The target is bacterial holo-[acyl-carrier-protein] synthase: MIEGIGIDIVEVERFKGAIERRGEGFLKRLFTDREILYARGKRRPEVHLAARFAAKVCVIKAFGSPLRFREVEILNEASGRPVVFAKALDKDFRISISITHDGGLAVAEALIERL

The starting minibinder is: MMDYEGLTEEEAKEEAREFLEIVFFTLISKGKIKGDLDKNPEFIELSKRIDSLGEDFEEFYEIANEILKKLNQ

Co-folded model of the target and the binder:
């Protein structure tokens, strides 16, 4: 049974600027240390952070109830495929995401299924 | 989902403040609202409402859901 679907788009440079204005403390309230570490290991960290942000927004919109952004953790399998870890939800739900980026935009979608 | 019932009053306020801050950051980063987050009248009003909440955790759930709806603008 589909609980919800979410889609979100993020303009990477605007997101980067907004993060820089809020600072490192805010970045750590939004992202886990694992997410930050992954992004900082990439050639364009801002793209990877913007994509994770879009994915978090998608999951929260698809779920339809408040969630901590840090509790919706977006990591990558060895293949590079993004996966969601959301401990508060994984007993009762399966969360699927897809992410792409091009032209200065990051786009994400999320599907939440009730188990 | 956020479970306020397992938190102290101050912990619940901190969780609600964080959610408010991140949602309004989201709106600014998307160009949906303009200006400084901390000077936005609606942000200030919601922040004051959170600060005034007490032991009734239903009020925390209610304000968090009000904040969540802003992501669908």
């Amino acid at each position: 049974m589909i609980e919800g679907i979410g889609i979100d788009i993020v303009e990477v440079e605007r997101f980067k600027g907004a993060i820089e204005r809020r600072g490192e403390g805010f970045l750590k309230r939004l992202f886990t240390d694992r997410e930050i570490l992954y992004a900082r290991g990439k050639r364009r960290p801002e793209v990877h952070l913007a994509a994770r942000f879009a994915a978090k927004v998608c999951v929260i919109k698809a779920f339809g109830s408040p969630l901590r952004f840090r509790e919706v953790e977006i990591l990558n399998e060895a293949s590079g495929r993004p996966v969601v870890f959301a401990k508060a939800l994984d007993k009762d739900f399966r969360i699927s995401i897809s992410i792409t980026h091009d032209g200065g935009l990051a786009v994400a979608e999320a599907l939440i299924e009730r188990l | 989902m956020m479970d306020y019932e397992g938190l102290t009053e101050e912990e619940a306020k901190e969780e609600a403040r964080e959610f408010l801050e991140i949602v309004f950051f989201t709106l600014i980063s998307k160009g949906k609202i303009k200006g400084d987050l901390d000077k936005n009248p609606e942000f200030i009003e919601l922040s004051k409402r959170i600060d005034s909440l007490g032991e009734d955790f239903e009020e925390f759930y209610e304000i968090a859901n009000e904040i969540l709806k802003k992501l669908n603008q």

All structures and outcomes here come from computation, not from experiment.

Problem 1. Is the variant with Thr26 to Val, Ser29 to Val and Leu68 to His predicted to bind more strongly than the starting design?

Solution. Yes, it is modelled as stronger, and becomes the working design. Val26 keeps target Phe53 and adds Val57 and Phe69, while Val29 rests against target Phe15 and Phe53, where serine made only glancing contact. His68 keeps the target's Gly64 to Pro66 loop and adds Ile60. The valines probably suit this nonpolar surface better than hydroxyl groups, though no mutation is tested alone.

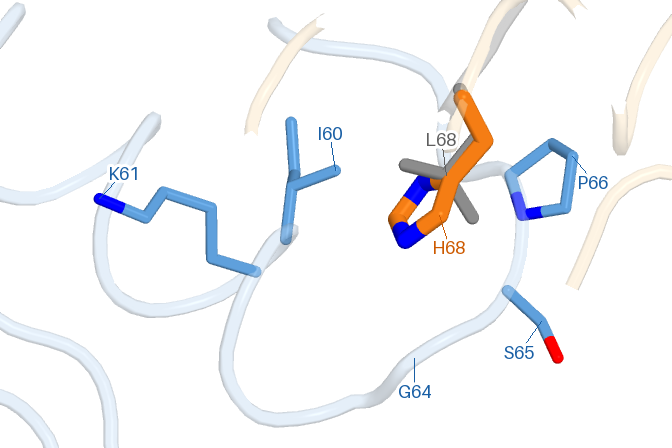
Leu68 to His near target Ile60 and Pro66, with the old side chain gray, the new one orange and target residues blue. Dashes in these pictures mark polar contacts in a single prediction; only those that persist from model to model count as bonds in the text.

Problem 2. What do Phe19 to Tyr, Glu21 to Ile, Phe25 to Leu and Leu37 to Ala do to predicted affinity?

Solution. They reduce it greatly and are discarded. Phe25 lies among target Phe15, Ala18, Ile19, Arg22, Phe26, Leu30 and Phe53, whereas leucine keeps only Arg22 and Phe26, probably underfilling the pocket. Ile21 forfeits salt bridges to target Arg22 and Arg29. Tyr19 still meets target Pro66.

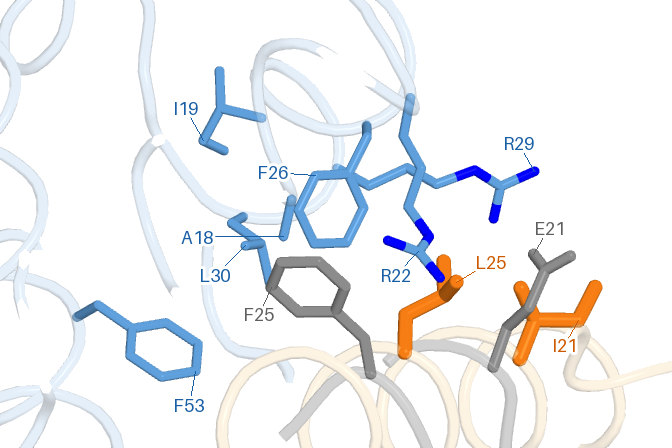
Phe25 to Leu and Glu21 to Ile, with target Arg22, Phe26, Arg29 and Phe53.

Problem 3. If Val29 to Lys, Leu37 to Tyr, Glu62 to Asp and His68 to Leu were the only differences from the working design, would predicted binding remain the same?

Solution. No, it would fall sharply, so the working design stands. The variant cannot be placed reliably on the target, leaving its contacts unknown. One plausible cost is putting a charged lysine where valine meets target Phe15 and Phe53.

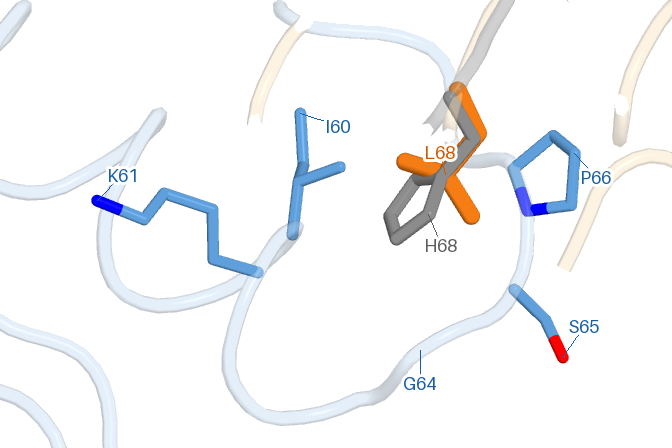
His68 to Leu, with target Ile60, Gly64, Ser65 and Pro66.

Problem 4. Does the variant with Phe19 to Ile, Leu37 to Phe, Asn65 to Ser and Leu71 to Gln gain or lose predicted affinity?

Solution. It loses a great deal and is dropped. Ile19 no longer reaches target Pro66, and polar Gln71 gives up leucine's packing against target Ile60 and Lys61. Binder Met2 also loses its backbone hydrogen bond to target Pro66. New contacts with target Arg22, including Phe37's, apparently cannot compensate.

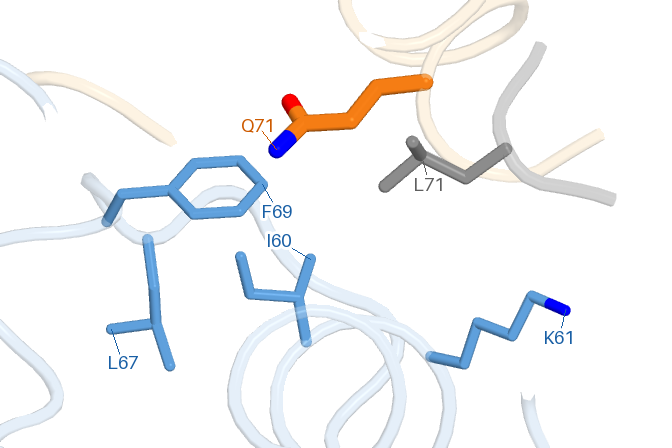
Leu71 to Gln, with target Ile60, Lys61 and Phe69.

Problem 5. Is the variant with Met1 to Glu and Glu15 to Lys expected to bind more strongly than the working design?

Solution. No, it is modelled as far weaker and set aside. Glu1 loses methionine's contact with target Phe63. Lys15 replaces a salt bridge to target Arg68 with a pairing of positive side chains, which is probably unfavorable.

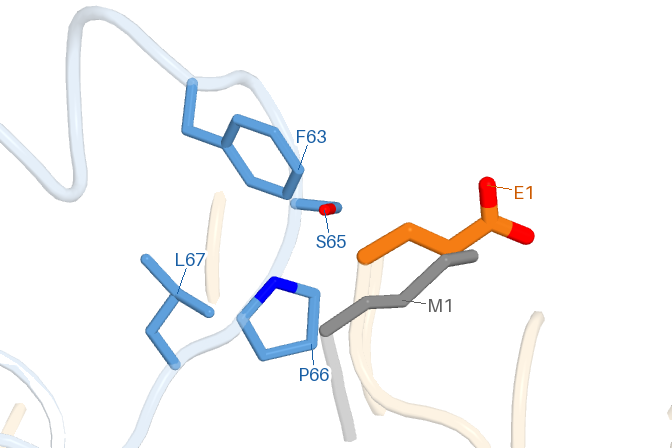
Met1 to Glu, with target Phe63 and Pro66.

Problem 6. What do Phe19 to Tyr and Gly35 to Asp do to computed affinity?

Solution. They raise it, and both are kept. Tyr19 meets target Pro66 as phenylalanine did. Asp35 forms salt bridges with target Arg21 and Arg22, where glycine had no lasting contact, although binder Glu21 loses its bridge to that Arg22. The new loop contact is the likelier benefit, but this trial does not isolate it.

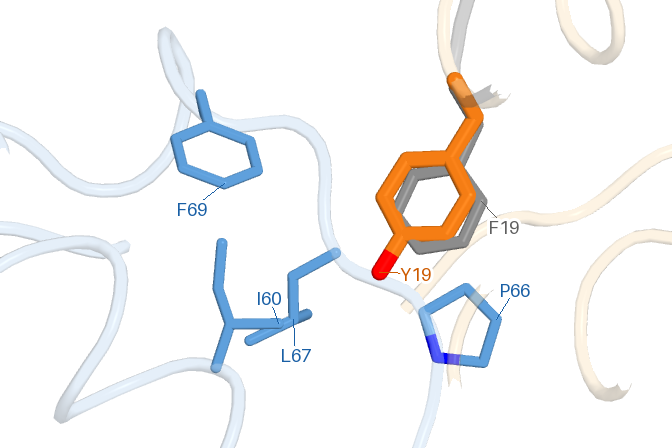
Phe19 to Tyr, with target Pro66 and Phe69.

Problem 7. With only Asp35 to Glu, Leu37 to Ile, Ala64 to Pro and Leu71 to Phe changed, would predicted binding remain the same?

Solution. No, it would decrease greatly, so none is kept. Glu35 holds target Arg21 but loses Arg22, while Phe71 adds target Val57. Pro64 still touches target Pro66, but proline lacks a backbone amide hydrogen and may distort the binder's third helix. Contacts alone hardly explain so large a drop.

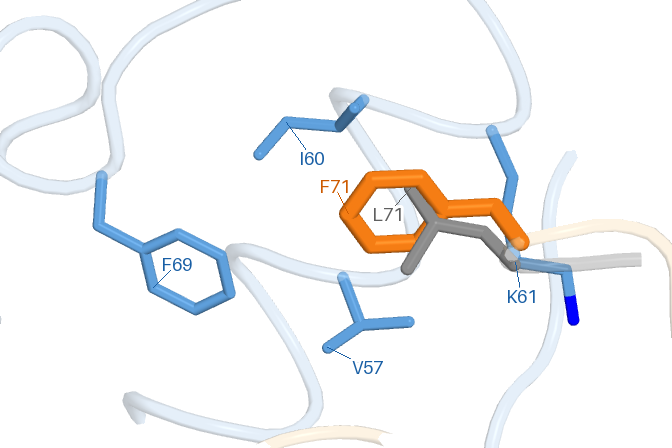
Leu71 to Phe, with target Val57, Ile60 and Lys61.

Problem 8. Does the variant with Val29 to Thr, Asp35 to Gly and His68 to Ala gain or lose modelled affinity?

Solution. It loses heavily and is discarded. Gly35 abandons the salt bridges to target Arg21 and Arg22. Ala68 keeps only target Pro66, losing histidine's wider packing and its hydrogen bond to the backbone of target Ser65. Thr29 still meets target Phe15 and Phe53, but loses the backbone hydrogen bond to target Arg14.

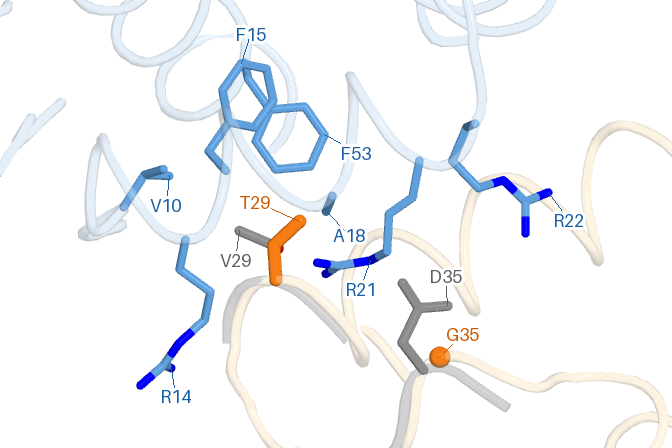
Val29 to Thr and Asp35 to Gly, with target Phe15, Arg21, Arg22 and Phe53.

Problem 9. Is the variant with Met1 to Ala and Asp35 to Asn a stronger predicted binder than the working design?

Solution. No, it is about equivalent, and the working design stays. Ala1 still touches target Phe63. Asn35 trades the salt bridges for packing and a hydrogen bond with target Arg21, suggesting that a neutral polar partner can serve here.

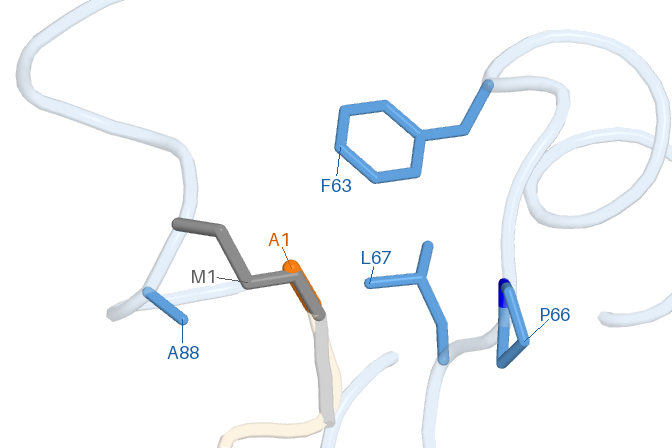
Met1 to Ala, with target Phe63 and Pro66.

Problem 10. What do Tyr19 to Trp, Ile22 to Leu, Asp38 to Ser and Ala64 to Ser do to predicted affinity?

Solution. They raise it, and all join the working design. Trp19 spans target Pro66 and Phe69, where tyrosine met only the proline, so its larger ring may be what helps. Leu22 keeps target Phe26, Arg29, Leu30 and Phe69, Ser64 keeps target Pro66, and position 38 remains uninvolved. Binder His68 exchanges packing against target Ile60 for a hydrogen bond to its backbone.

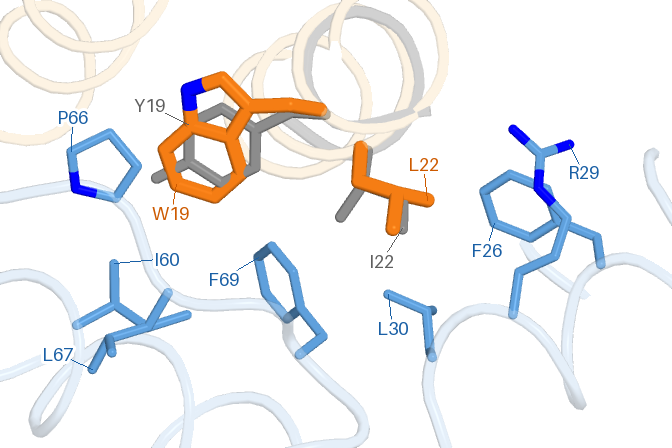
Ile22 to Leu and Tyr19 to Trp, with target Phe26, Leu30, Pro66 and Phe69.

Problem 11. If Glu18 to Asp, Trp19 to Asp, Glu21 to Arg and Lys30 to Glu were the only differences, would computed binding remain the same?

Solution. No, it would drop steeply, so they are rejected. Lys30 forms a salt bridge with target Asp8 and a hydrogen bond to the backbone of target Ile9. Glutamate instead brings negative charge beside that aspartate, though it pairs with target Lys61. Asp19 and Arg21 lose their footing on the target, while Asp18 retains target Arg29.

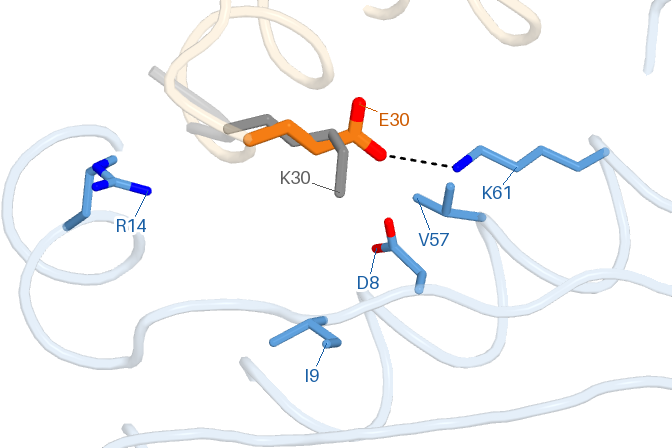
Lys30 to Glu, with target Asp8, Ile9 and Lys61.

Problem 12. Does the variant with Glu15 to Arg, Phe25 to Ala, Val29 to Ile and Asp35 to Glu gain or lose predicted affinity?

Solution. It loses by a wide margin and is dropped. Ala25 touches only target Phe26, largely vacating the pocket, and Arg15 faces target Arg68 with like charge instead of a salt bridge. Both probably hurt, even though Ile29 adds target Ala18 and Phe26 and Glu35 preserves aspartate's bridges.

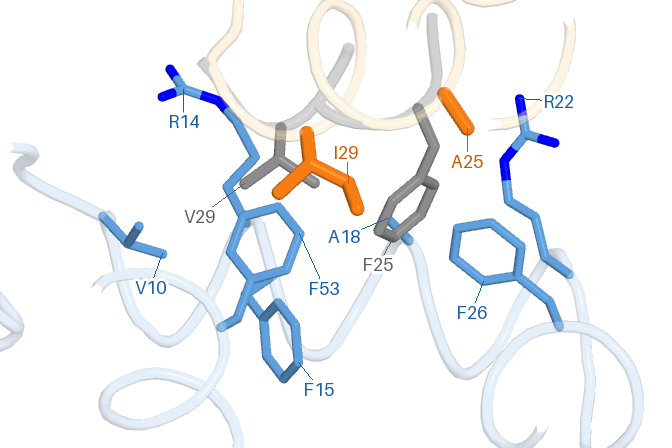
Phe25 to Ala and Val29 to Ile, with target Phe15, Phe26 and Phe53.

Problem 13. Is the variant with Met1 to Arg and His68 to Tyr expected to bind more strongly than the working design?

Solution. No, it is modelled as about equivalent and is not adopted. Arg1 loses target Phe63 and a backbone hydrogen bond to target Glu71. Tyr68 covers the same target loop as histidine and hydrogen-bonds to the backbone of target Lys61. Either polar ring may suit this site, or the mutations may offset each other.

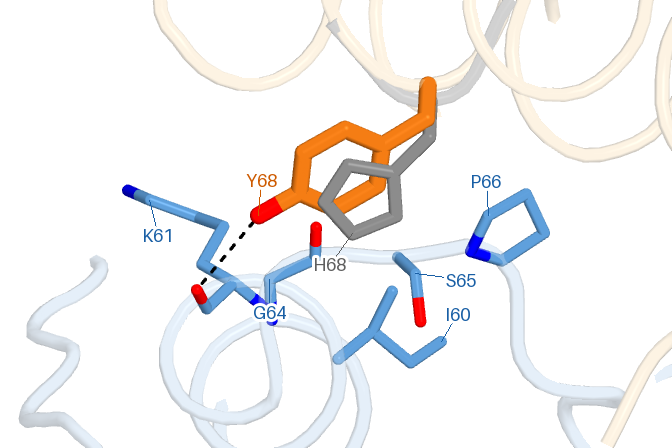
His68 to Tyr, with target Ile60, Lys61 and Pro66.

Problem 14. What do Leu22 to Tyr, Gly31 to Met and Ser64 to Arg do to modelled affinity?

Solution. They reduce it severely and are discarded. No trustworthy bound arrangement emerges, so contacts cannot explain this. Tyrosine may be too bulky or polar for leucine's place among target Phe26, Leu30 and Phe69.

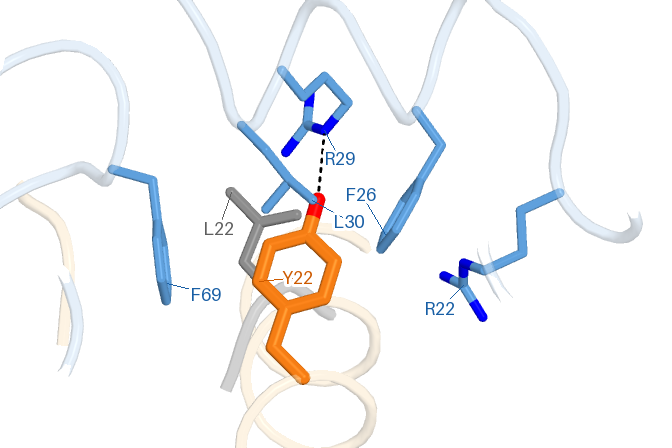
Leu22 to Tyr, with target Phe26, Leu30 and Phe69.

Problem 15. With only Glu18 to Val, Lys30 to Arg, Asn65 to Asp and Leu71 to Phe changed, would predicted binding remain the same?

Solution. No, it would decrease, so the working design stands. Val18 cannot keep the salt bridge to target Arg29. Arg30 still pairs with target Asp8, but loses the hydrogen bond to target Ile9 and approaches the target's positive Lys61. Phe71 again adds target Val57 without rescuing the variant.

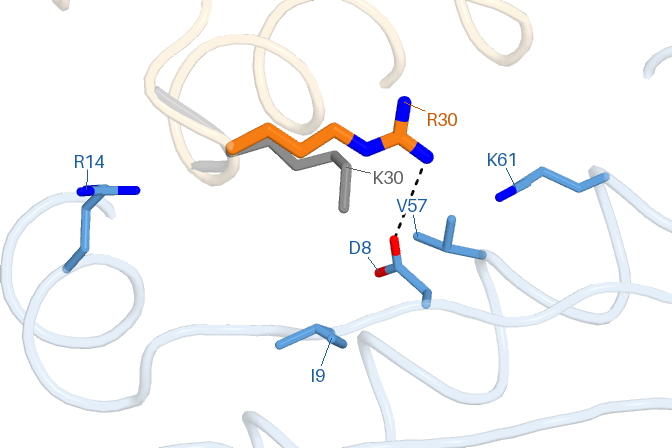
Lys30 to Arg, with target Asp8, Ile9 and Lys61.

Problem 16. Does the variant with Glu21 to Ser and Lys30 to Arg gain or lose computed affinity?

Solution. Neither; it is about unchanged, and the working design stays. Ser21 replaces the salt bridge to target Arg29 with a hydrogen bond. Arg30 behaves as in the previous trial, suggesting that the loss there owes more to the other mutations, perhaps Val18.

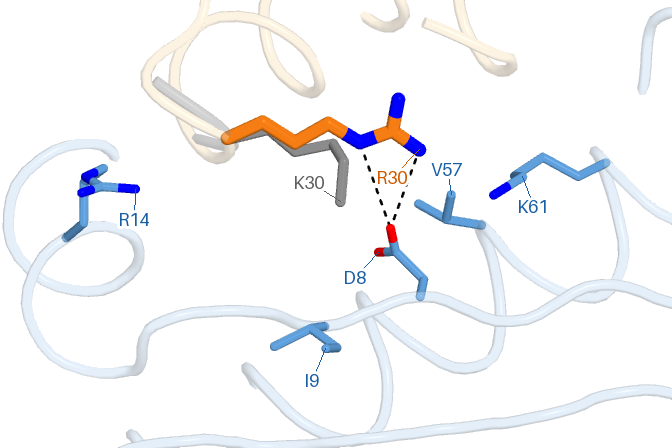
Lys30 to Arg, with target Asp8, Arg14 and Lys61.

Problem 17. Is the variant with Glu18 to Tyr, Val26 to Thr and Asn72 to Asp a stronger predicted binder than the working design?

Solution. No, it is modelled as weaker and set aside. Tyr18 swaps the salt bridge with target Arg29 for a hydrogen bond to its backbone. Thr26 loses target Phe69 and brings a hydroxyl beside target Phe53 and Val57. Either could be costly, whereas Asp72, like asparagine, only grazes target Lys61.

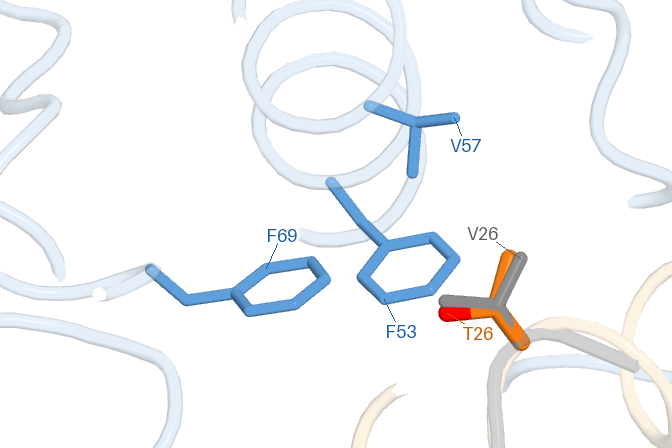
Val26 to Thr, with target Phe53, Val57 and Phe69.

Problem 18. What do Val29 to Glu and Asp35 to His do to predicted affinity?

Solution. They reduce it and are not kept. Glu29 retains valine's contacts and adds target Val10, but probably pays for placing a charge against aromatic rings. His35 loses the salt bridges yet engages target Arg21 as the tolerated asparagine did, which points toward Glu29 as the greater cost.

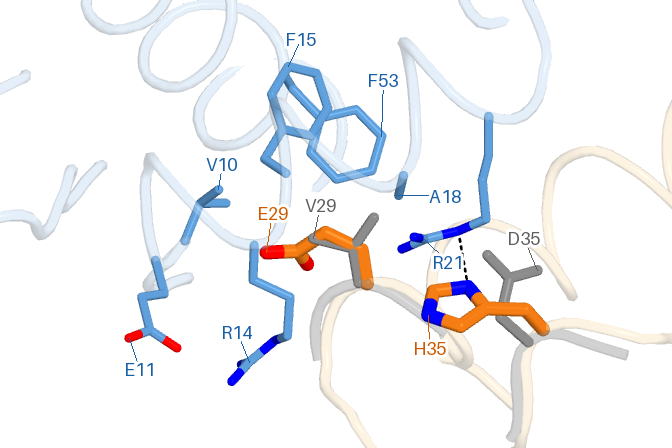
Val29 to Glu and Asp35 to His, with target Val10, Phe15, Arg21 and Phe53.

The best design, predicted to bind far better than the start, is the one from trial 10: MMDYEGLTEEEAKEEAREWLELVFFVLIVKGKIKDDLSKNPEFIELSKRIDSLGEDFEEFYEISNEIHKKLNQ

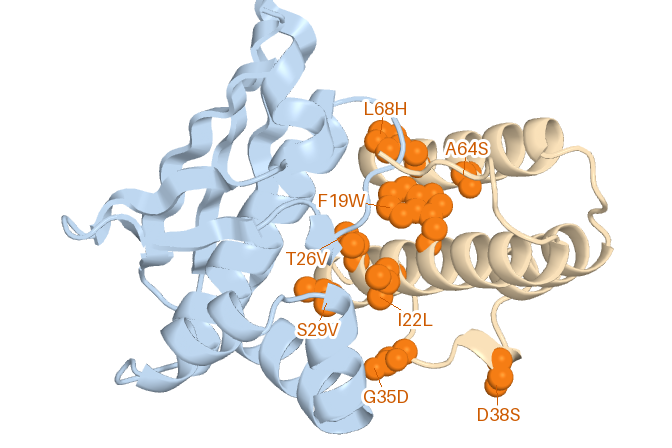
The final complex, with the target pale blue, the binder pale orange and side chains that differ from the start as orange spheres.

Against this target, the predictions favor a nonpolar face on the binder's first helix, though every preference is inferred from combined mutations. Binder Phe25 fills the pocket lined by target Phe15, Phe26 and Phe53, with aliphatic Leu22, Val26 and Val29 alongside it and the broad ring of Trp19 over target Pro66 and Phe69. On the binder's third helix, they favor a hydrogen-bonding ring at 68 and leucine at 71.

Around this core they favor complementary charge: binder Glu15 for target Arg68, binder Glu18 for target Arg29, and a basic residue at 30 for target Asp8. Binder position 35 accepts aspartate or asparagine, and position 21 glutamate or serine. The predictions argue against shrinking Phe25, removing the ring at 19 or 68, making 22, 26 or 29 polar, reversing the paired charges, or putting proline in the third helix.